# Heavy-chain and light-chain contacts of an antibody Fv on a bacterial acylphosphatase

The target is a bacterial acylphosphatase.

Target sequence: MKRVRLLISGKVQGVWYRQSTLNKAREVGVTGTVKNLDDGRVEAEIQGSEAQVQSMINWCHTGPEHARVDHIDVEDLHLAHNETSFLIMR

Starting antibody Fv, with each chain numbered sequentially from its first residue: VH: EVKLVESGGGLVQPGGSLTLSCATSGFTFSYYDMYWVRQTPEKRLEWVAYIKAVIGKKYYSDAVKGRFTISRDNAKNTLFLQMSRLKSEDTAVYYCARREFHGGLYWGQGTSVTVSS VL: DVVMTQTPLSLPVSLGDQASISCRSSQSIDPSDPSVSLHWYLQKPGQSPKLLIYKVSNRASGVPDRFSGSGSGTDFTLKISRVEAEDLGVYFCSQSTIWGPYTFGGGTKLEIK

This is the structural model for those sequences.
């Protein structure tokens, strides 16, 4: 089990990035959160197996059709206990 | 504990070749953009090359473009720098560095390269 | 190309003094813009550089609170409120971007009188 934070830069707000990430997270079977930051980035936290987390990171570099992903910073996090869903946060 | 350990430096004649390695441990190597940065005998710091996580795209400073090749082996947690057509201006301590999520660099120990007749 | 200019090149101090190191960027750096950031490193004698301050004013893990960073636009400052012997070495400012290149100032050697 692994948990990561992603800081996603580019044209990533207003292009369905958060909803697409939620849809992909449910498909892959990870838990966590995604939200827009005030600085124009998207922040995601993703928890799952190493393979599931890597799959999510790989997808996030592409994103939805109208997104342009310029850069992603990844940070290892401690596991969250009792997390059962993936949520869009405000 | 995060470790970045460079090796492969040495004395080489102008026009020669050398390959540097950076063995890493203590973190998930495949998540991070990785850099080579060098420190000249005058103590100036210069970025040399970097390779992006996931997409693997490679970038080079103008001083080394066409002569150096950066690569990574994610299965072995190792970063490489292949240097060819070496010049005296390439004499430096070469550092492997990991880009942190905030944009700062975490530096290895360095390996010394001397290009001299 | 961004040029980072540090002053002074050498800074002799007595232990316990306040020290101040200046870094000027040829292009403006907005601290609230995540795509471009300014950092400070300390290279102690015989060691590799180590991150001291990231994003203008944030201390890296384990860095004492006597170190502080500030600035905006093109002008940035590192201050040490009370210099200790372990603070000796060369300080570098640096600019990072999300597109990858790093640029570095020429360094400031902090040394005891």
């Amino acid at each position: 089990m692994k948990r990561v934070r992603l800081l996603i830069s580019g044209k990533v707000q207003g292009v369905w990035y958060r909803q697409s990430t939620l849809n992909k997270a449910r498909e892959v079977g990870v838990t966590g959160t995604v939200k827009n930051l005030d600085d124009g980035r998207v922040e995601a936290e993703i928890q799952g197996s190493e393979a599931q987390v890597q799959s999510m990171i790989n997808w996030c570099h592409t994103g939805p059709e109208h997104a342009r992903v310029d850069h992603i910073d990844v940070e290892d996090l401690h596991l969250a206990h009792n997390e059962t869903s993936f949520l869009i946060m405000r | 504990e995060v470790k970045l350990v460079e090796s492969g430096g040495g004395l080489v004649q102008p026009g020669g070749s050398l390959t540097l390695s950076c063995a890493t441990s203590g973190f998930t190597f495949s998540y991070y953009d990785m850099y080579w940065v060098r420190q000249t005998p005058e103590k100036r710091l210069e970025w040399v090359a970097y390779i992006k996580a996931v997409i693997g795209k490679k970038y080079y400073s103008d001083a080394v473009k066409g002569r150096f090749t950066i690569s990574r082996d994610n299965a072995k947690n190792t970063l490489f720098l292949q240097m060819s057509r070496l010049k005296s201006e390439d004499t430096a301590v070469y550092y492997c560095a990991r880009r942190e999520f905030h944009g700062g660099l975490y530096w290895g120990q360095g390996t010394s390269v001397t290009v001299s007749s | 190309d961004v040029v980072m200019t540090q002053t002074p090149l050498s800074l002799p101090v007595s232990l316990g003094d306040q020290a101040s190191i200046s870094c000027r960027s040829s292009q403006s750096i907005d601290p609230s813009d995540p795509s471009v950031s300014l950092h400070w490193y300390l290279q102690k004698p015989g060691q590799s550089p180590k991150l001291l301050i990231y994003k203008v004013s944030n201390r890296a893990s384990g860095v004492p609170d006597r170190f502080s960073g500030s600035g905006s636009g093109t002008d940035f400052t590192l201050k040490i409120s009370r210099v200790e012997a372990e603070d000796l070495g060369v300080y570098f400012c640096s600019q990072s971007t999300i597109w990858g290149p790093y640029t570095f100032g020429g360094g400031t050697k902090l040394e005891i009188k």

Structures and binding outcomes alike were computed, the latter from a structure prediction model's own scoring of each interface, and nothing here was measured.

## CDR-L1 and the heavy-chain loops

In round one, two light-chain substitutions in CDR-L1, S32D and P34D, were swapped into the baseline together, and the pair was predicted to impair binding to the target severely. The baseline was kept. In it, light-chain P34 packed against D39 and R41 of the target, while light-chain S32 only grazed D39. With both aspartates in place, the model settled on no reliable arrangement, so no new contacts could be read. A likely reason is repulsion between the added negative charges and the target's D39, which any attraction to R41 evidently did not offset. The two substitutions were not separated.

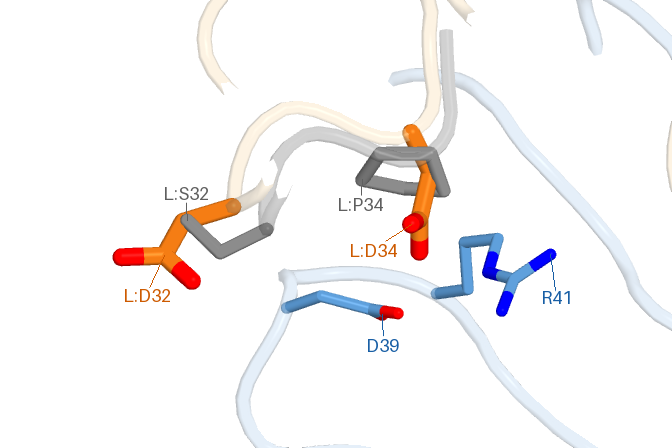
Light-chain S32D and P34D laid onto the earlier design's pose, near target residues D39 and R41, with the old side chains in gray, the new ones in orange and the target's residues in blue. Here and below, any dashes link polar atoms that lie close in one sampled model; the text counts only contacts that most of the models share.

Round two paired heavy-chain Y31N in CDR-H1 with heavy-chain A53L in CDR-H2. The variant was set against the baseline, and its binding to the target was predicted to be far inferior, so neither substitution was carried forward. Heavy-chain Y31 had lain against K2, V4, I57 and V74 of the target, a largely nonpolar patch, and heavy-chain A53 had made only slight contact with H61. The variant's placement was too uncertain to interpret. Asparagine is small and polar and lacks the aromatic ring, which probably left the patch poorly covered; how much the bulkier leucine contributed is unknown.

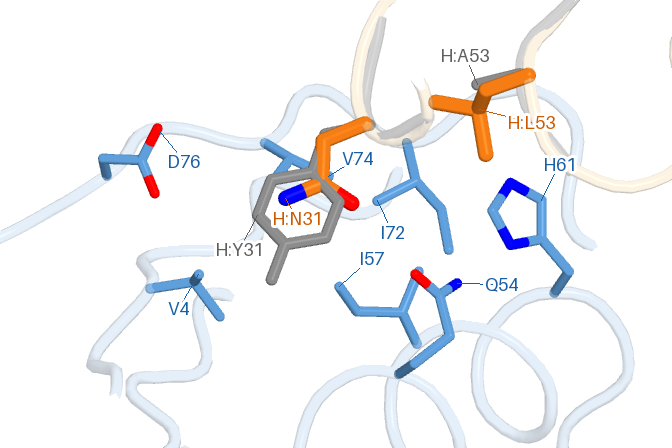
Heavy-chain Y31N and A53L laid onto the earlier design's pose, near target residues V4, Q54, I57, H61, I72, V74 and D76.

Round three made one substitution, heavy-chain F101E in CDR-H3. The variant was predicted to lose a great deal of affinity for the target, and the baseline stood. Heavy-chain F101 had packed against the target's E75. No dependable pose was obtained for the glutamate version. Because this substitution was made alone, the loss can be assigned to it: the change replaced an aromatic ring with a negative charge beside an acidic residue, and repulsion is the probable cause.

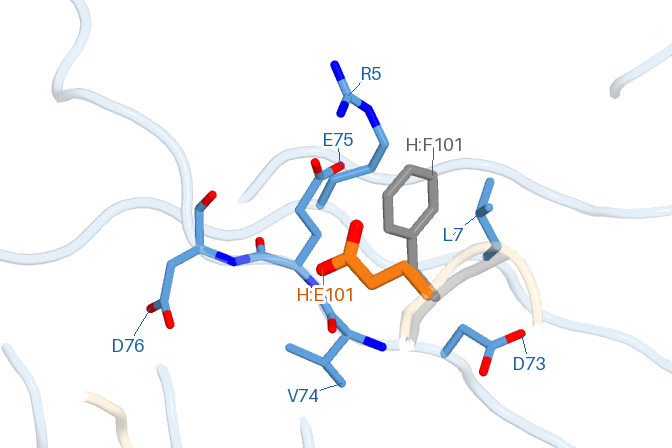
Heavy-chain F101E laid onto the earlier design's pose, near target residues R5, L7, D73, V74, E75 and D76.

## CDR-H2, CDR-L3 and the edge of CDR-H1

Round four combined heavy-chain V54S in CDR-H2 with light-chain I98L in CDR-L3. Together they were predicted to render the binder much less potent at binding the target, and both were dropped. Heavy-chain V54 had packed on the target's N58 and H61; serine kept only H61. Light-chain I98 had packed on H71 and hydrogen-bonded to it through its own backbone, and leucine held neither contact. Light-chain W99 picked up packing on S9, D70 and H71, while heavy-chain R99 lost its packing on H71 and light-chain P34 its packing on D39. The smaller, more polar serine may have covered the target less well, but the pair leaves the two effects entangled.

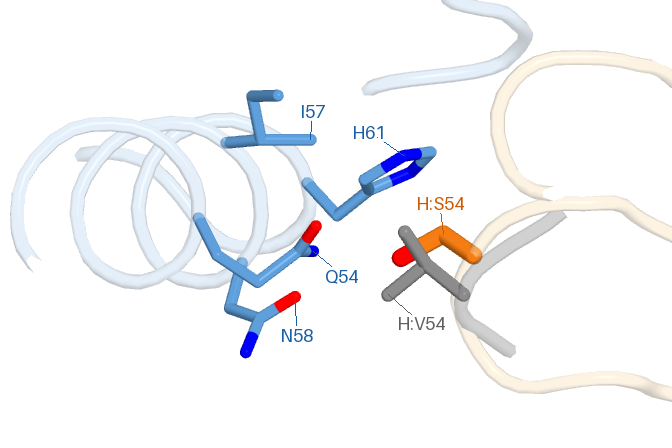
Heavy-chain V54S near target residues Q54, I57, N58 and H61.

In round five, heavy-chain T28V and Y31R, both in CDR-H1, were introduced together. According to the prediction, they made the binder far worse at holding the target, and the baseline was unchanged. Heavy-chain T28 had hydrogen-bonded to the target's K2, and heavy-chain Y31 had packed on K2, V4, I57 and V74. The model could not place the variant with confidence. Valine cannot form a side-chain hydrogen bond, and arginine brings a positive charge close to the positively charged K2, so both changes plausibly hurt, in unknown proportion.

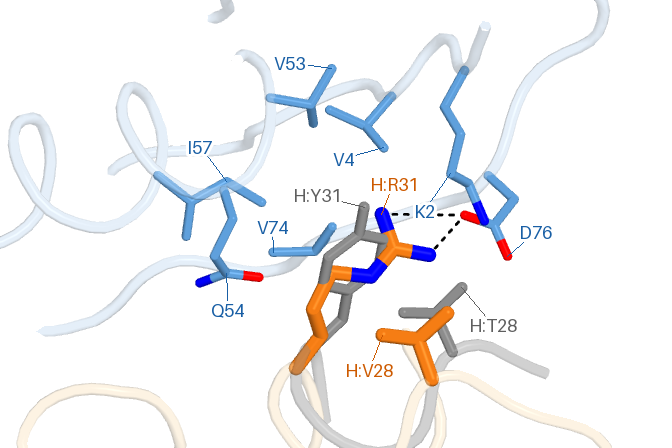
Heavy-chain T28V and Y31R near target residues K2, V4, V53, Q54, I57, V74 and D76.

## CDR-H3 and the surroundings of H71

Round six joined heavy-chain I55T in CDR-H2 to heavy-chain R99Y in CDR-H3. Swapped into the baseline, the pair was predicted to boost binding to the target, and both substitutions were carried forward. Threonine at heavy-chain position 55 only brushed H61, where isoleucine had packed. Tyrosine at position 99 still packed on the target's H71 but gave up arginine's hydrogen bond to H71 and salt bridge with D73. Elsewhere, heavy-chain T28 packed on and hydrogen-bonded to E50, and the side chain of heavy-chain Y31 hydrogen-bonded to the backbone of E50. Packing of Y31 on V74 and of light-chain P34 on D39 disappeared. The new polar contacts at E50 may account for the gain, though the substituted residues' own contacts do not explain it.

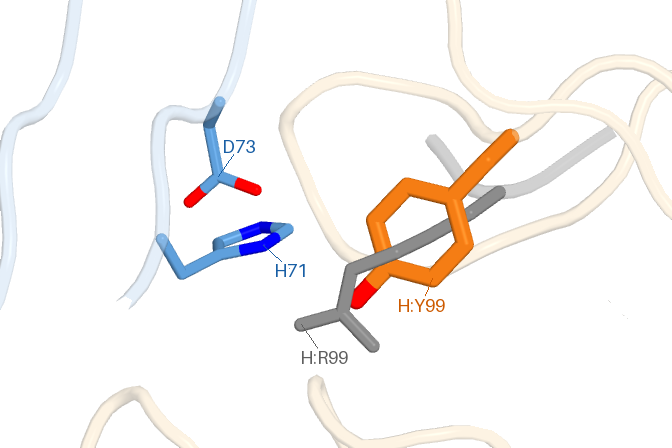
Heavy-chain R99Y near target residues H71 and D73.

Round seven tested heavy-chain Y50E in CDR-H2 with heavy-chain F101G in CDR-H3. The variant was set against the new baseline, and its binding to the target was predicted to be greatly inferior. Neither substitution was kept. Heavy-chain Y50 had touched the target's H71 only lightly, whereas heavy-chain F101 had packed on E75. The resulting pose could not be trusted. Glycine has no side chain with which to replace the phenylalanine ring, a probable part of the loss, but the contribution of the glutamate at position 50 cannot be judged.

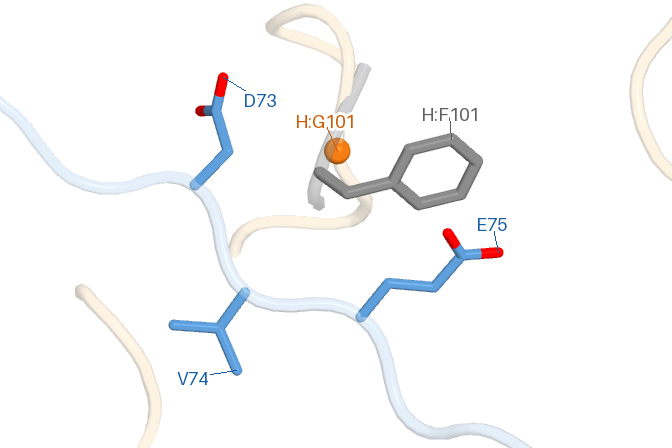
Heavy-chain F101G laid onto the earlier design's pose, near target residues D73, V74 and E75.

Round eight changed a single residue, heavy-chain D33N in CDR-H1. The variant was predicted to gain affinity for the target, and it became the baseline. Heavy-chain D33 had only skimmed H71; asparagine lightly touched both H71 and I72. Around it, the side chain of heavy-chain K52 gained a hydrogen bond to the backbone of the target's D70, and heavy-chain F101 gained packing on R5 and L7. Aspartate and asparagine are nearly the same size, so the likely benefit was removal of a negative charge close to a stretch of the target that contains D70 and D73.

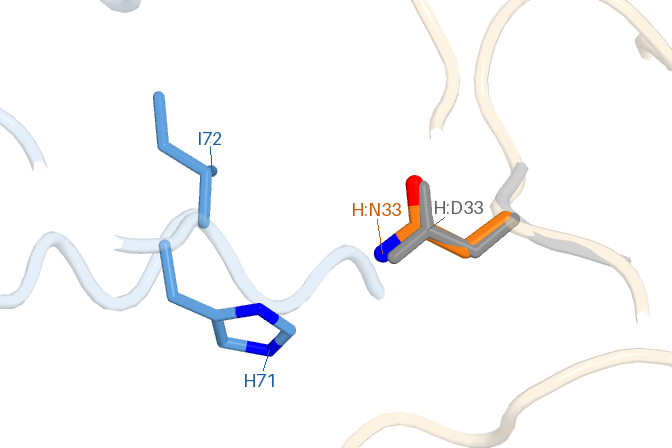
Heavy-chain D33N near target residues H71 and I72.

## CDR-H1 and the light-chain loops

Round nine put heavy-chain Y31H in CDR-H1 together with light-chain I98K in CDR-L3. The pair was predicted to render the binder much less potent at binding the target, and the baseline was retained. By this stage heavy-chain Y31 packed on V4, V53, Q54 and I57 of the target, and its side chain hydrogen-bonded to the backbone of E50. Light-chain I98 packed on H71. Once both were replaced, no credible placement emerged. Histidine is smaller and more polar than tyrosine, and lysine puts a charge where a nonpolar side chain had been; either could have contributed.

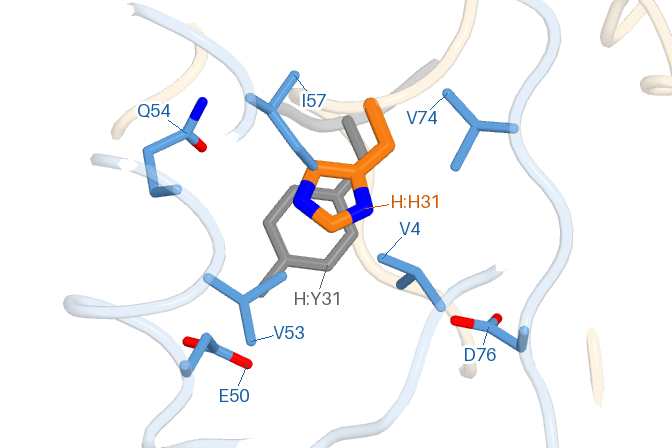
Heavy-chain Y31H laid onto the earlier design's pose, near target residues V4, E50, V53, Q54, I57, V74 and D76.

Round ten introduced light-chain S35Y in CDR-L1. According to the prediction, it made the binder no better or worse at holding the target, and the baseline kept its serine. That serine had no lasting contact with the target. The tyrosine packed on S9 and D70, and its side chain hydrogen-bonded to D70 and to the backbone of G10. These additions look favorable on paper, yet the contacts do not show why they brought no predicted gain.

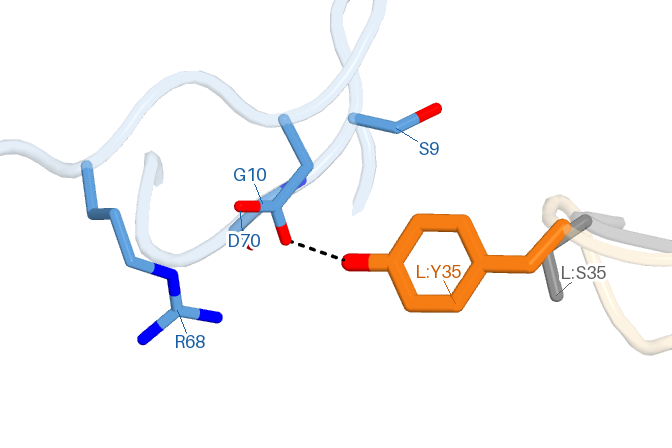
Light-chain S35Y near target residues S9, G10, R68 and D70.

Round eleven returned to CDR-H1 with heavy-chain T28L alone. Swapped into the baseline, the change was predicted to impair binding to the target, and it was not adopted. Heavy-chain T28 had packed on the target's E50 and hydrogen-bonded to it. Leucine packed on both K2 and E50 but had no hydrogen bond to offer. The probable cost was the exchange of a polar side chain for a nonpolar one between two charged residues.

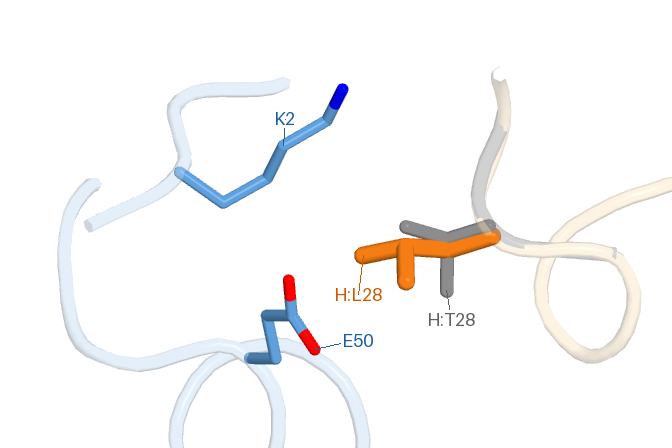
Heavy-chain T28L near target residues K2 and E50.

## The aromatic positions of CDR-H1 and the tip of CDR-H3

Round twelve combined heavy-chain Y32K in CDR-H1 with heavy-chain Y99N in CDR-H3. The variant was set against the baseline, and its binding to the target was predicted to be far inferior, so the baseline remained. Heavy-chain Y32 had packed on V74 of the target, and its side chain had hydrogen-bonded to both the side chain and the backbone of D76. Heavy-chain Y99 had packed on H71. The predicted complex was too uncertain to show what replaced these contacts. Both substitutions removed an aromatic ring, which is a plausible shared cause, even though lysine's charge might have suited D76.

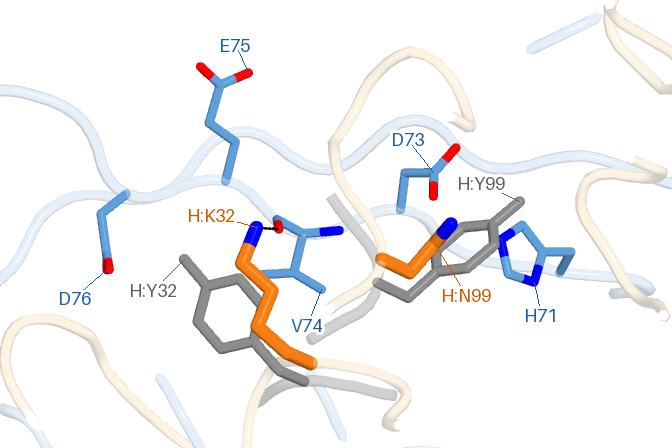
Heavy-chain Y32K and Y99N near target residues H71, D73, V74, E75 and D76.

Round thirteen paired heavy-chain Y31W in CDR-H1 with heavy-chain Y99R in CDR-H3, the latter restoring the starting residue. The variant was predicted to gain affinity for the target, and both substitutions entered the baseline. Heavy-chain W31 packed on K2, V4, E50, V53 and I57 and hydrogen-bonded to Q54, giving up tyrosine's bond to the backbone of E50. Heavy-chain R99 packed on H71 and D73, hydrogen-bonded to H71 and formed a salt bridge with D73. Heavy-chain N33 gained a side-chain hydrogen bond to the backbone of I72, light-chain P34 packed on D39, and light-chain I98 regained its backbone hydrogen bond to H71. Lost were the T28 hydrogen bond to E50 and F101 packing on D73. A larger aromatic surface and a well-matched charge both fit the gain, but they were not tested apart.

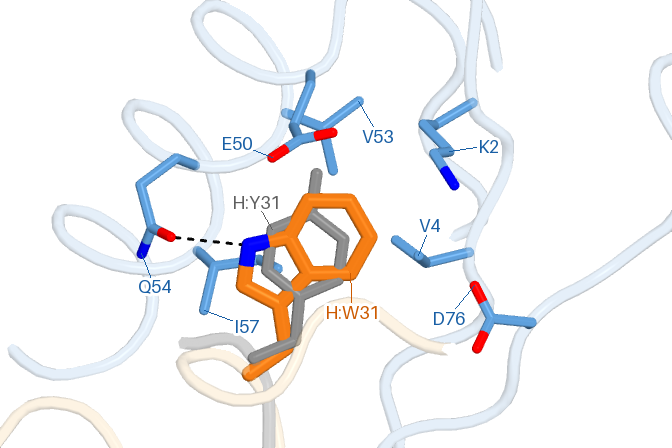
Heavy-chain Y31W near target residues K2, V4, E50, V53, Q54, I57 and D76.

## CDR-H2 and CDR-L3 revisited

Round fourteen placed heavy-chain A53R in CDR-H2. It was predicted to render the binder far less potent at binding the target, and alanine stayed. Heavy-chain A53 had made only a glancing contact with the target's H61, and no firm pose was found for the arginine version. As the sole change, arginine was responsible for the predicted loss, most likely because so large a side chain did not fit where a small one had sat.

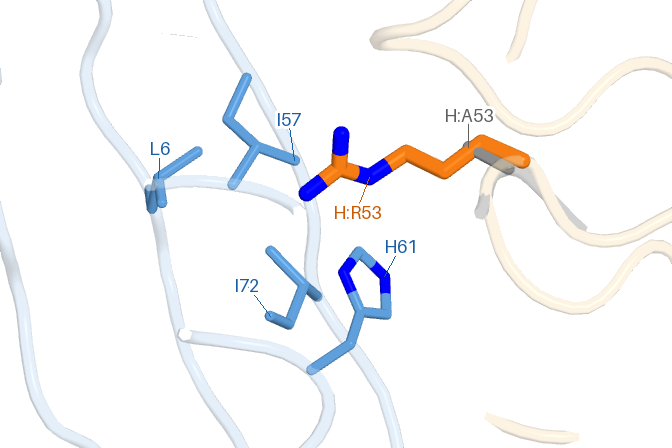
Heavy-chain A53R laid onto the earlier design's pose, near target residues L6, I57, H61 and I72.

Round fifteen made the light-chain substitution W99H in CDR-L3. According to the prediction, it made the binder no better or worse at holding the target, and the baseline kept its tryptophan. Light-chain W99 had packed on the target's D70, and histidine made no lasting contact. Losing that packing without a predicted penalty suggests that it contributed little.

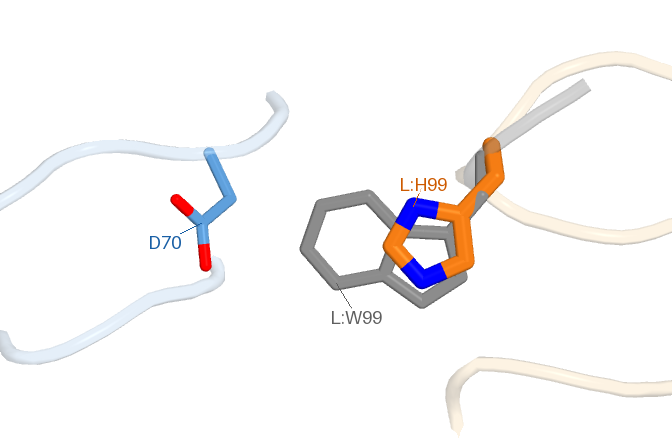
Light-chain W99H near target residue D70.

Round sixteen tried heavy-chain V54P in CDR-H2. Swapped into the baseline, the change was predicted to impair binding to the target, and valine was retained. Proline still packed on H61, as valine had. Heavy-chain T28 gained a hydrogen bond to the target's D76 and heavy-chain Y32 gained packing on it, but N33 lost its hydrogen bond to the backbone of I72. That lost polar contact may have mattered, although the contacts as a whole do not settle the cause.

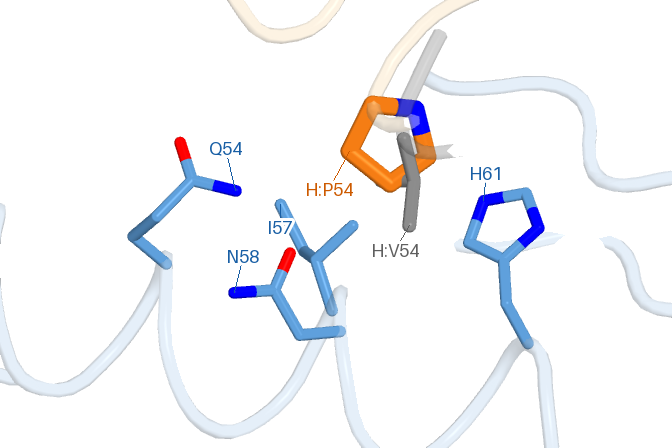
Heavy-chain V54P near target residues Q54, I57, N58 and H61.

Round seventeen paired heavy-chain Y32W in CDR-H1 with heavy-chain R99H in CDR-H3. The variant was set against the baseline, and its binding to the target was predicted to be far inferior; neither substitution was kept. Heavy-chain Y32 had packed on V74 and hydrogen-bonded to the side chain and backbone of D76, while heavy-chain R99 had bridged to D73 and contacted H71. In the variant the binder shifted on the target, neither new side chain held a steady contact, and light-chain I98 lost its backbone hydrogen bond to H71. Histidine is a smaller and less reliably charged partner for D73 than arginine, which may be part of the reason.

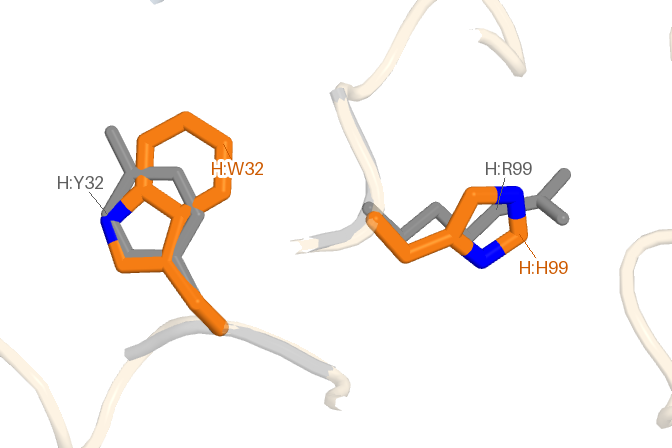
Heavy-chain Y32W and R99H, with the old binder laid onto the new pose and no target residue close enough to be drawn.

## The resulting interface

The best design overall was the one from round thirteen, with a large predicted improvement over the start. It differs from the starting Fv by heavy-chain Y31W, D33N and I55T.

Best design: VH: EVKLVESGGGLVQPGGSLTLSCATSGFTFSWYNMYWVRQTPEKRLEWVAYIKAVTGKKYYSDAVKGRFTISRDNAKNTLFLQMSRLKSEDTAVYYCARREFHGGLYWGQGTSVTVSS VL: DVVMTQTPLSLPVSLGDQASISCRSSQSIDPSDPSVSLHWYLQKPGQSPKLLIYKVSNRASGVPDRFSGSGSGTDFTLKISRVEAEDLGVYFCSQSTIWGPYTFGGGTKLEIK

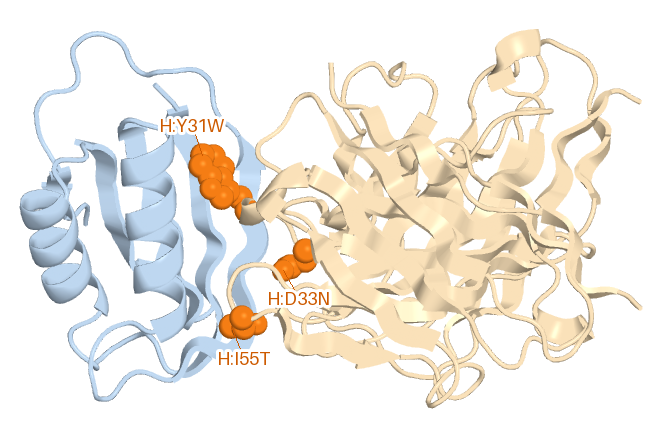
The whole final complex, with the target in pale blue, the binder in pale orange and the side chains that differ from the start as orange spheres.

## What this target favors in a binder

The predictions favor a heavy-chain-led interface. Position 31 calls for a large aromatic side chain over the target's V4, V53 and I57: tyrosine served, and tryptophan came with a gain, while asparagine, arginine and histidine all accompanied large losses, though every one of these changes was paired with another. Tyrosine is the safest choice at position 32, where it reaches V74 and D76; lysine and tryptophan fared badly, again only in pairs. At position 33, neutral asparagine is favored over aspartate, a result tested alone. Threonine is preferred to leucine at position 28.

Near the target's acidic residues, a binder should avoid adding negative charge. Phenylalanine suits heavy-chain position 101, and glutamate there was clearly unfavorable by itself. Arginine at position 99 pairs well with D73, but tyrosine also appeared in an improving pair, so the ranking of the two remains open. In CDR-H2, position 53 should stay small, since arginine alone was predicted to be very costly. Valine is preferred to proline at position 54, and the value of threonine at position 55 was never isolated.

On the light chain, P34 and I98 are best left alone, with the caution that their replacements were tested only in pairs. Positions 35 and 99 appear tolerant, and the tyrosine tested at position 35 shows that extra contacts need not bring a stronger predicted interface.